# An antibody Fv against a PB1 domain-containing protein

A glutamate on a helix, met by a cluster of antibody arginines in the starting design, was the most distinctive residue of this site on a PB1 domain-containing protein from Opisthorchiidae. All structures and binding effects here were computed rather than measured, and may be mistaken.

Target: MPVVKIHLKLPEPKKPEVCRWTPNKPLNDLTIKDIHNRCEKMDDGTYDNYSIRWNDGTDMCLITNNDQLREAIRLQRAKIKDTEEEFSFYVEAHPPVKSAGGRPAARPR

Starting Fv: VH: QVQLQESGPGLVKPSETLSLTCSVSGASISYNSLIWIRQPAGKGLEWIGRFRQFGIADYNPSLRSRVTMSVDTSKNQFSLKLTSVTAADTAVYYCARRVVSTEKGSREVYWGQGTLVTVSS VL: DIQMTQSPATLSASVGDRVSITCRASQSIETYLAWYQQKPGKAPKLLIYKASNLQSGVPSRFSGSGSGSEFTLTISSLQPDDFAIYYCQQYDGDYWTFGQGTKVEIK

The two are predicted to dock like this:
């Protein structure tokens, strides 16, 4: 079973964390929910807001849905078939948004 | 101070749709885990579902075919719909919100006070 | 489906007693277990998260232990305020489940 490496960047002053993870399903069945759940376990449920990216060799490409995740896995697999590197995702945790007052809160800026 | 308040009809007829809204004050609900839980009289707690960012929703498998959660960030509210209700759906319904205490780094769960919904003819 | 089973269902005790409540999971949930206290007519209150971490503002007489599939909530010296129903709750999987509850009542 392939190993997934999660590189979790936490808000300052916390240091980044890296976890090696062997999912209990094939990579083609992996979902963004699975990655969010793993990140929640890595930070003990501290954060609910994550941005997921993968490195295509040139850019850090955003993943926001399962179609993008499947594409990232397909392309990453094709590029590393002759190496023993793990499938890597780069995740940034964002702090919770606080309301400024008694009115309904707005999206963070 | 974060406060959650459930609102909606206290009486729903069998086969109709139960609809509840949770209004949140003192904090934004954006990018948070938003939760519904229920408790029938004299019984234990039953988790209904959780809604997260990117439309990630998880529902109790026994309720999944009948339940929908939704979010209105402009009103700072989130909602529950449960279709085709029966007497077994009579319960106190709680909304809840999971948040991190930035001061202590601890996990906090804020609960509403609960609202009784009775399913009866 | 991860089922949570609490024992005992009812526990009779006196003020000052040390009491323990056990929660068993149908499969390993590592340490992703919370304990809640609920009093009549009130919403549940989080006591312990990640099996052993005391939530802010919870008295130190409460403690949690265990990992894998067996967990224990201990109250070292019962106070009058502690007579309530206690629930364990797993949050390891996609959906969460509660134990059936343990009522701690006056002997």
């Amino acid at each position: 079973m392939p190993v997934v490496k999660i590189h979790l960047k936490l808000p300052e002053p916390k240091k980044p964390e890296v976890c090696r993870w062997t999912p209990n399903k094939p990579l083609n069945d992996l979902t963004i929910k699975d990655i969010h759940n793993r990140c929640e376990k890595m930070d003990d449920g501290t954060y609910d807001n994550y941005s997921i990216r993968w490195n295509d060799g040139t850019d850090m490409c955003l993943i926001t849905n399962n179609d993008q995740l499947r594409e990232a896995i397909r392309l990453q697999r094709a590029k590393i078939k002759d190496t023993e590197e793990e499938f890597s995702f780069y995740v940034e945790a964002h702090p919770p948004v606080k309301s400024a007052g008694g009115r309904p809160a707005a999206r963070p800026r | 101070q974060v406060q959650l308040q459930e609102s909606g009809p206290g009486l729903v007829k069998p086969s109709e749709t139960l609809s509840l809204t949770c209004s949140v004050s003192g904090a934004s609900i954006s990018y948070n885990s938003l939760i519904w839980i229920r408790q029938p009289a004299g019984k234990g707690l039953e988790w209904i579902g959780r809604f997260r960012q990117f439309g990630i929703a998880d529902y109790n498998p026994s309720l999944r075919s009948r339940v929908t959660m939704s979010v209105d960030t402009s009103k700072n509210q989130f909602s529950l719909k449960l279709t085709s209700v029966t007497a077994a759906d009579t319960a106190v319904y709680y909304c809840a919100r999971r948040v991190v205490s930035t001061e202590k780094g601890s996990r906090e769960v804020y609960w509403g006070q609960g609202t009784l919904v009775t399913v009866s003819s | 489906d991860i089922q949570m089973t609490q024992s005992p269902a009812t526990l009779s005790a006196s003020v000052g007693d040390r009491v323990s409540i056990t929660c068993r999971a149908s499969q390993s949930i590592e340490t992703y277990l919370a304990w809640y206290q609920q009093k009549p007519g009130k919403a549940p209150k989080l006591l312990i998260y990640k099996a052993s971490n005391l939530q802010s503002g919870v008295p130190s007489r409460f403690s949690g232990s265990g990992s894998g599939s067996e967990f224990t909530l201990t109250i070292s010296s019962l106070q009058p305020d502690d007579f309530a129903i206690y629930y364990c709750q797993q949050y390891d999987g996609d959906y969460w489940t509660f134990g059936q509850g343990t009522k701690v009542e006056i002997k």

Numbering runs sequentially along each chain. Antibody residues are marked heavy or light, and unmarked residues belong to the target. Each step was compared with the baseline, the best design up to that point.

## The helix face and the Asp48 loop

Heavy p.Arg52Thr scored far below the baseline. The arginine had formed a salt bridge with Glu40 and a hydrogen bond to Asn37, and the variant had no reliable pose. Threonine probably lacked the reach and charge to replace it.

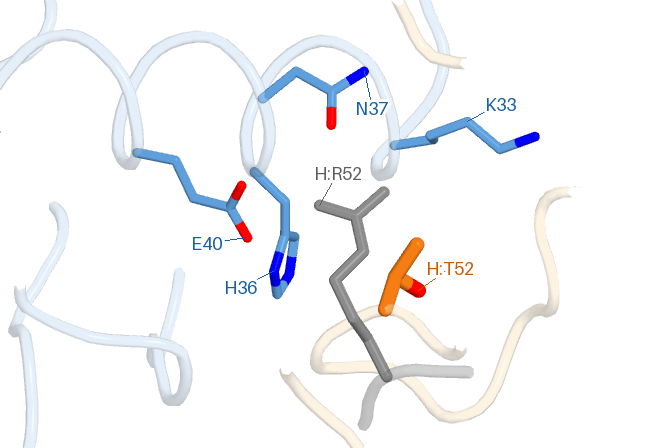
Heavy p.Arg52Thr laid onto the earlier pose, with the old side chain gray, the new one orange and target Lys33, His36, Asn37 and Glu40 blue. These views use one predicted model apiece and draw its polar contacts as dashes; the discussion ignores those that don't recur across predictions.

Heavy p.Ser30Thr scored level with the baseline and was not kept. Serine had made no stable contact, and threonine only grazed Val97. Nearby, backbone hydrogen bonds to Asn49 appeared as heavy Gln53 lost its own.

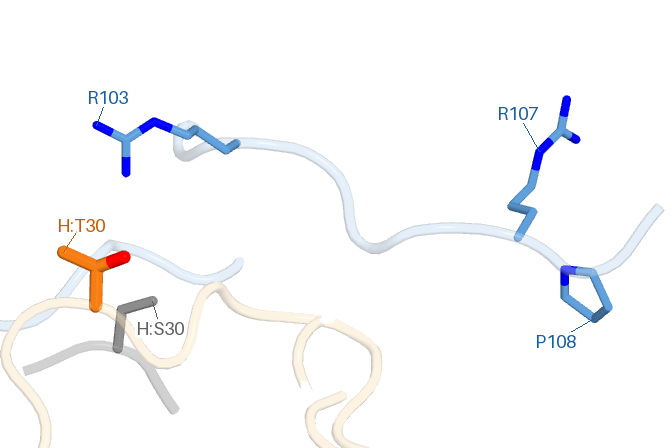
Heavy p.Ser30Thr with target Arg103, Arg107 and Pro108.

Heavy p.Ser33Ile was strongly disfavored by the calculation. A backbone hydrogen bond had linked this position to Asp48, but the variant could not be placed confidently. A branched, nonpolar side chain may have crowded this acidic spot.

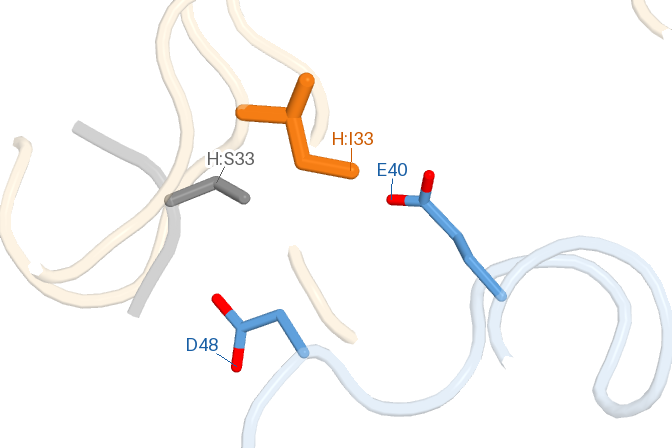
Heavy p.Ser33Ile with target Glu40 and Asp48.

Heavy p.Arg52Tyr + heavy p.Ala57Asn + light p.Asp94Leu was far less likely to bind, by the model. No dependable pose remained. Heavy Ala57 had only brushed Lys33, whereas the other swaps removed partners of Asn37 and Glu40. Losing the arginine was a plausible cause, though not isolated here.

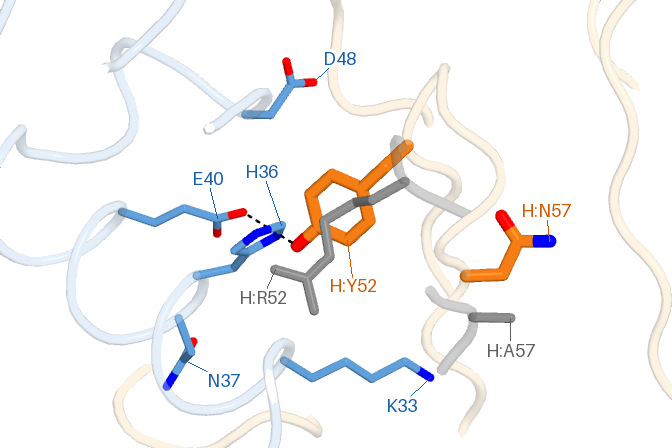
Heavy p.Arg52Tyr + p.Ala57Asn with target Lys33, His36, Asn37, Glu40 and Asp48.

## Lys41 and the flanking loops

Heavy p.Val99Thr + heavy p.Gly105Leu + light p.Tyr32Leu scored above the baseline and replaced it. Light Leu32 gave up tyrosine's hydrogen bond to the Lys41 backbone and lay against Lys41 and Asp44. Heavy Thr99 touched Pro96 less than valine had, while heavy Leu105 just reached Thr46 and Tyr47. Light Lys50 lost its salt bridge to Asp44, so the contacts did not readily explain the gain.

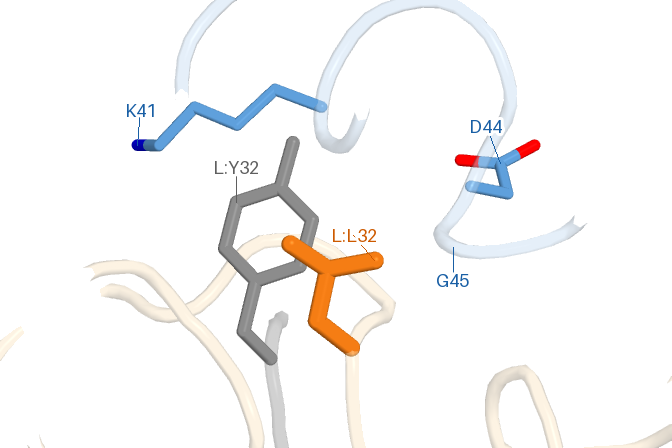
Light p.Tyr32Leu with target Lys41, Asp44 and Gly45.

With heavy p.Thr102Val + light p.Asp92Gly, the design was about as likely to bind, by the model, and the baseline stood. Valine loosened the contact with Pro96, and glycine traded a salt bridge with Lys41 for a backbone hydrogen bond. That charge pair therefore seemed dispensable.

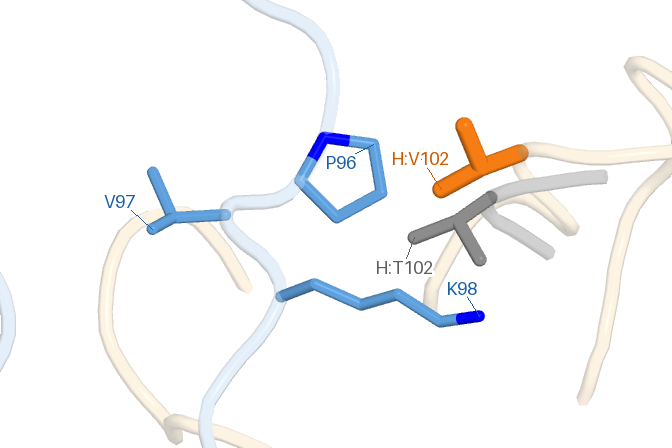
Heavy p.Thr102Val with target Pro96, Val97 and Lys98.

## Asn49, Glu40 and the Ile32 patch

The calculation heavily disfavored heavy p.Tyr31Trp + p.Arg50Tyr. Heavy Tyr31 had rested on Asn49 and heavy Arg50 had paired with Glu40, but the variant found no convincing pose. Added bulk, lost charge or both could have been responsible.

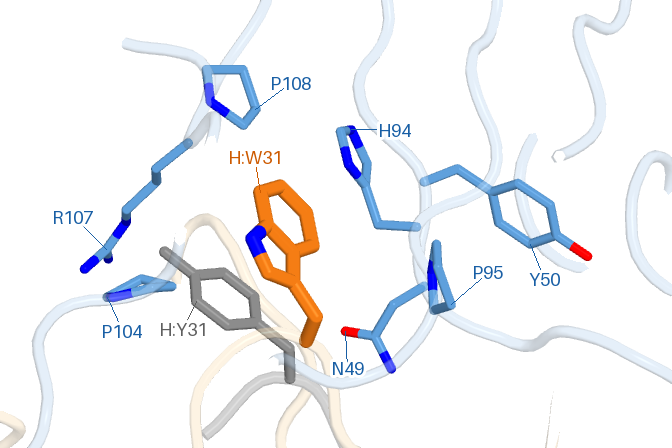
Heavy p.Tyr31Trp with target Asn49, Tyr50, His94 and Pro95.

Heavy p.Ile56Gln left the design much less likely to bind, by the model. Isoleucine had packed against Lys33 and His36, and with glutamine the pose became uncertain. This part of the helix apparently preferred a hydrocarbon partner to a polar amide.

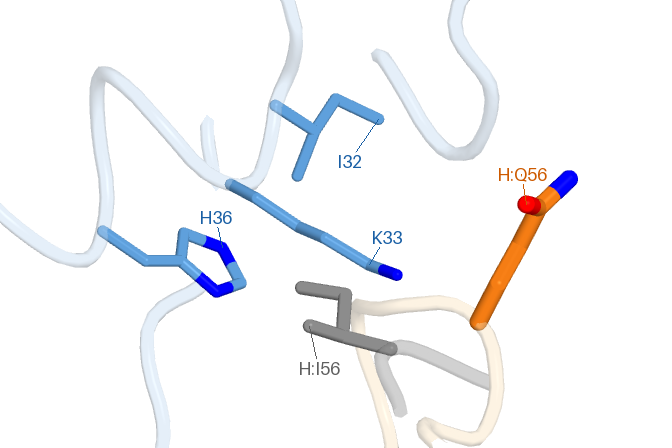
Heavy p.Ile56Gln with target Ile32, Lys33 and His36.

Heavy p.Ser30Thr + p.Phe54Ile was neither favored nor disfavored, and was set aside. Heavy Thr30 made no lasting contact. Phenylalanine had covered Ile32, His36 and Thr64, whereas isoleucine only skimmed the latter two, suggesting that the ring was not essential.

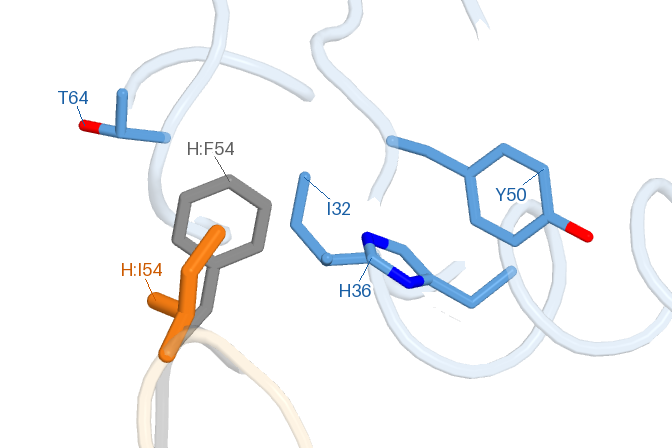
Heavy p.Phe54Ile with target Ile32, His36, Tyr50 and Thr64.

Heavy p.Phe54Tyr + p.Ile56Leu was favored by the calculation and became the baseline. Tyrosine stayed on His36 and Thr64, while leucine took over the contact with Ile32 and retained Lys33 and His36. Heavy Ala57 gained a backbone hydrogen bond to Lys33. The pair may have fitted the helix better, though neither swap could be credited alone.

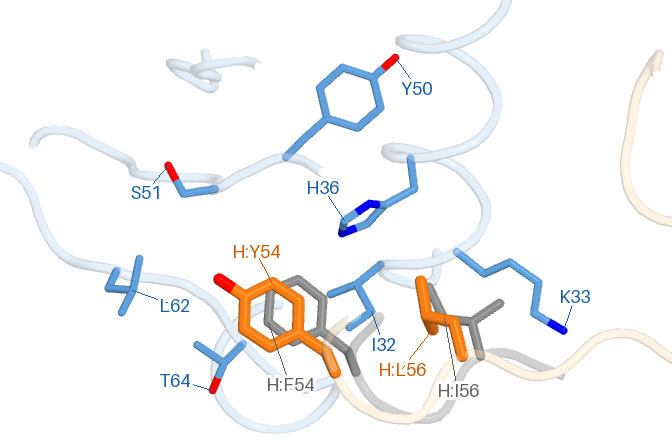
Heavy p.Phe54Tyr + p.Ile56Leu with target Ile32, Lys33, His36 and Thr64.

Heavy p.Gln53Tyr + light p.Asp94Tyr scored far below this baseline. Heavy Tyr53 spread over Asn49, Tyr50, Ser51 and His94 but lacked glutamine's hydrogen bond to the Tyr50 backbone. Light Tyr94 leaned on Asn37 instead of hydrogen bonding to it, and bonded to Asp34. The added packing apparently did not make up for the original polar contacts.

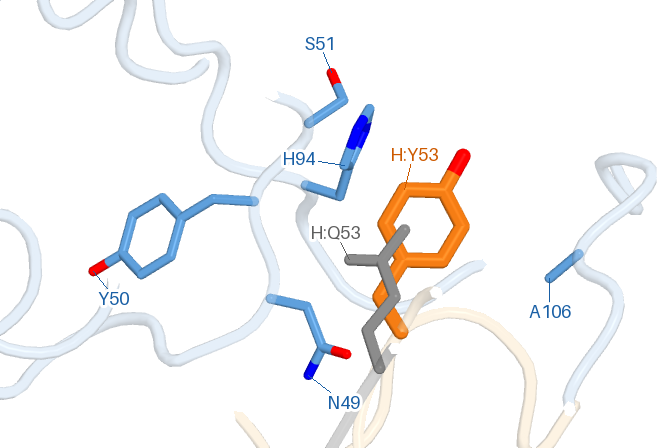
Heavy p.Gln53Tyr with target Asn49, Tyr50, Ser51 and His94.

Heavy p.Leu56Ile + heavy p.Val100Thr + light p.Thr31Lys was disfavored by the calculation. Isoleucine touched the same residues as leucine, but the bond from heavy Ala57 to Lys33 disappeared. Heavy Thr100 kept valine's packing and added a hydrogen bond to the Thr46 backbone, while light Lys31 lost threonine's faint contact with Asp44. These mixed changes pointed to no single cause.

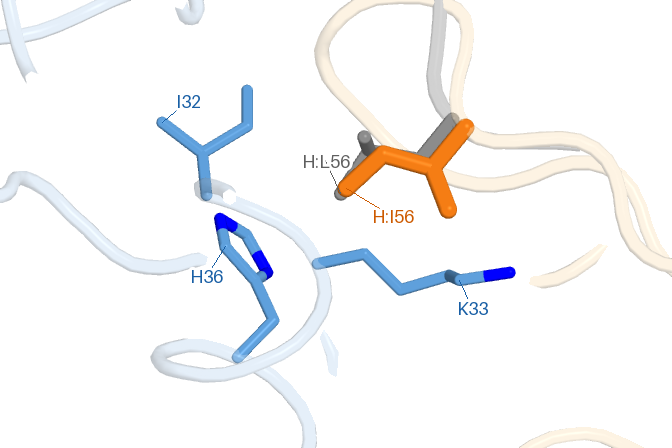
Heavy p.Leu56Ile with target Ile32, Lys33 and His36.

## The Gly45 loop and the edges of the helix

Heavy p.Arg98Lys was more likely to bind, by the model, and was carried forward. Arginine, initially paired with Glu40, had by then shifted to Asp48. Lysine preserved that salt bridge and added hydrogen bonds to the backbone of Gly45 and Thr46. Its compact ammonium group probably fitted among the loop's carbonyl oxygens better than the broad guanidinium.

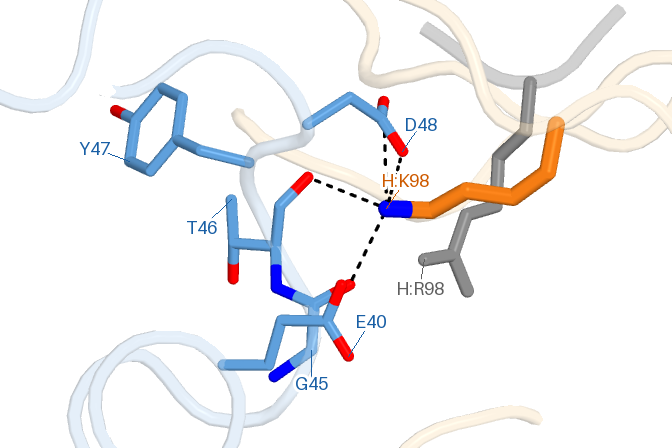
Heavy p.Arg98Lys with target Glu40, Gly45, Thr46, Tyr47 and Asp48.

Heavy p.Tyr54Thr + p.Leu105Tyr scored far below the baseline, with no trustworthy pose. Heavy Tyr54 had been covering Ile32, His36 and Thr64 and bonding to the Tyr50 backbone, while heavy Leu105 had only grazed the target. Threonine may have been too small and polar for its patch, or the new tyrosine too bulky.

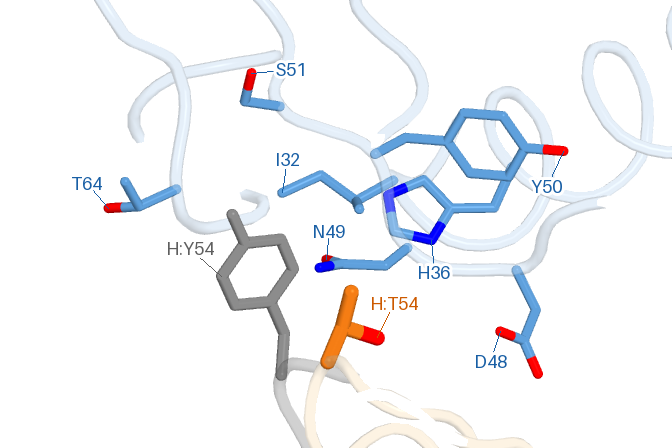
Heavy p.Tyr54Thr with target Ile32, His36, Tyr50 and Thr64.

Light p.Gly93Thr scored on a par with the baseline and was not adopted. Glycine had scarcely met Asn37 and threonine made no persistent contact, as expected of a peripheral position.

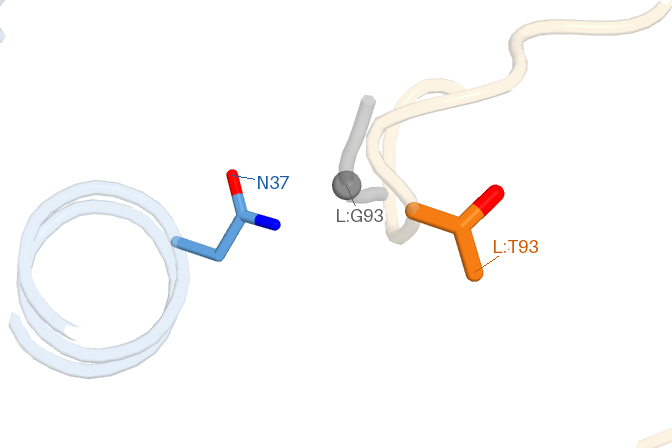
Light p.Gly93Thr with target Asn37.

The calculation favored heavy p.Tyr54Arg + light p.Asp92Phe, which became the baseline. Arginine lost His36 but kept the packing on Ile32 and Thr64 and the bond to the Tyr50 backbone, plausibly through its long stem and donor-rich tip. Phenylalanine replaced a salt bridge to Lys41 with packing, which lysine's hydrocarbon chain allows. Heavy Leu105 also settled onto Tyr47. The swaps' separate contributions remained unknown.

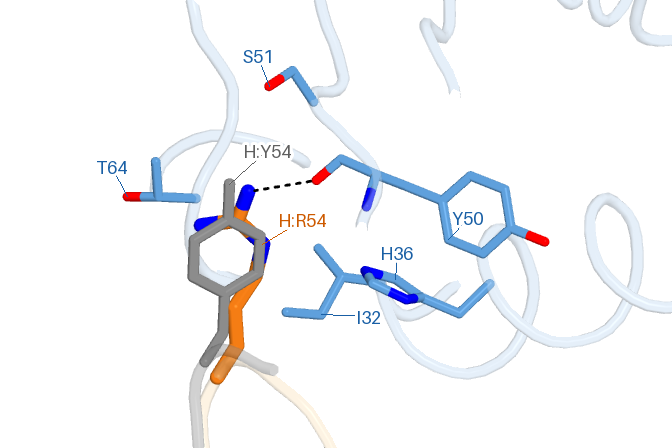
Heavy p.Tyr54Arg with target Ile32, His36, Tyr50 and Thr64.

## The interface as a whole

That design was the best overall, scoring far above the start with a confidently predicted interface. It carried heavy p.Phe54Arg + p.Ile56Leu + p.Arg98Lys + p.Val99Thr + p.Gly105Leu and light p.Tyr32Leu + p.Asp92Phe.

Final Fv: VH: QVQLQESGPGLVKPSETLSLTCSVSGASISYNSLIWIRQPAGKGLEWIGRFRQRGLADYNPSLRSRVTMSVDTSKNQFSLKLTSVTAADTAVYYCARKTVSTEKLSREVYWGQGTLVTVSS VL: DIQMTQSPATLSASVGDRVSITCRASQSIETLLAWYQQKPGKAPKLLIYKASNLQSGVPSRFSGSGSGSEFTLTISSLQPDDFAIYYCQQYFGDYWTFGQGTKVEIK

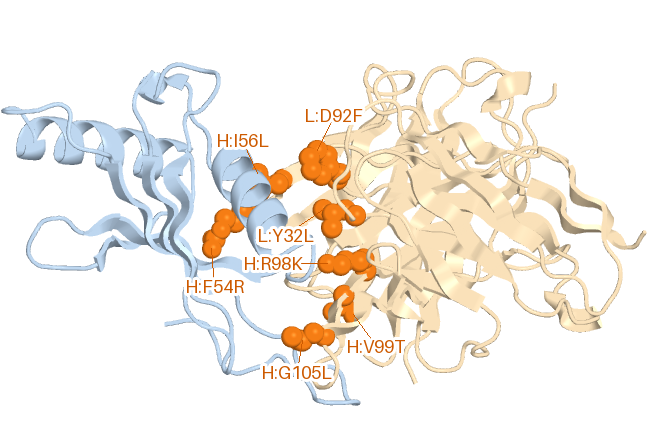
The final complex, with the target pale blue, the Fv pale orange and side chains that differ from the start as orange spheres.

The predictions favored positive charge against the acidic center: heavy Arg52 and probably heavy Arg50 at Glu40, and heavy Lys98 at Asp48 and the neighboring backbone. Beside Asp48, they preferred a small serine at heavy 33. The Ile32, Lys33 and His36 patch suited an aliphatic residue at heavy 56, with leucine in the best design. Heavy 54 tolerated varied chemistry, and the best designs placed a long hydrogen-bond donor there, reaching the Tyr50 backbone.

On the evidence of combined swaps only, the predictions also favored keeping heavy Gln53 and light Asp94 as polar partners for Tyr50 and Asn37, and accepted nonpolar packing around Lys41. They argued against removing the arginines at Glu40, enlarging heavy 33, making heavy 56 polar or exchanging central hydrogen bonds for aromatic bulk.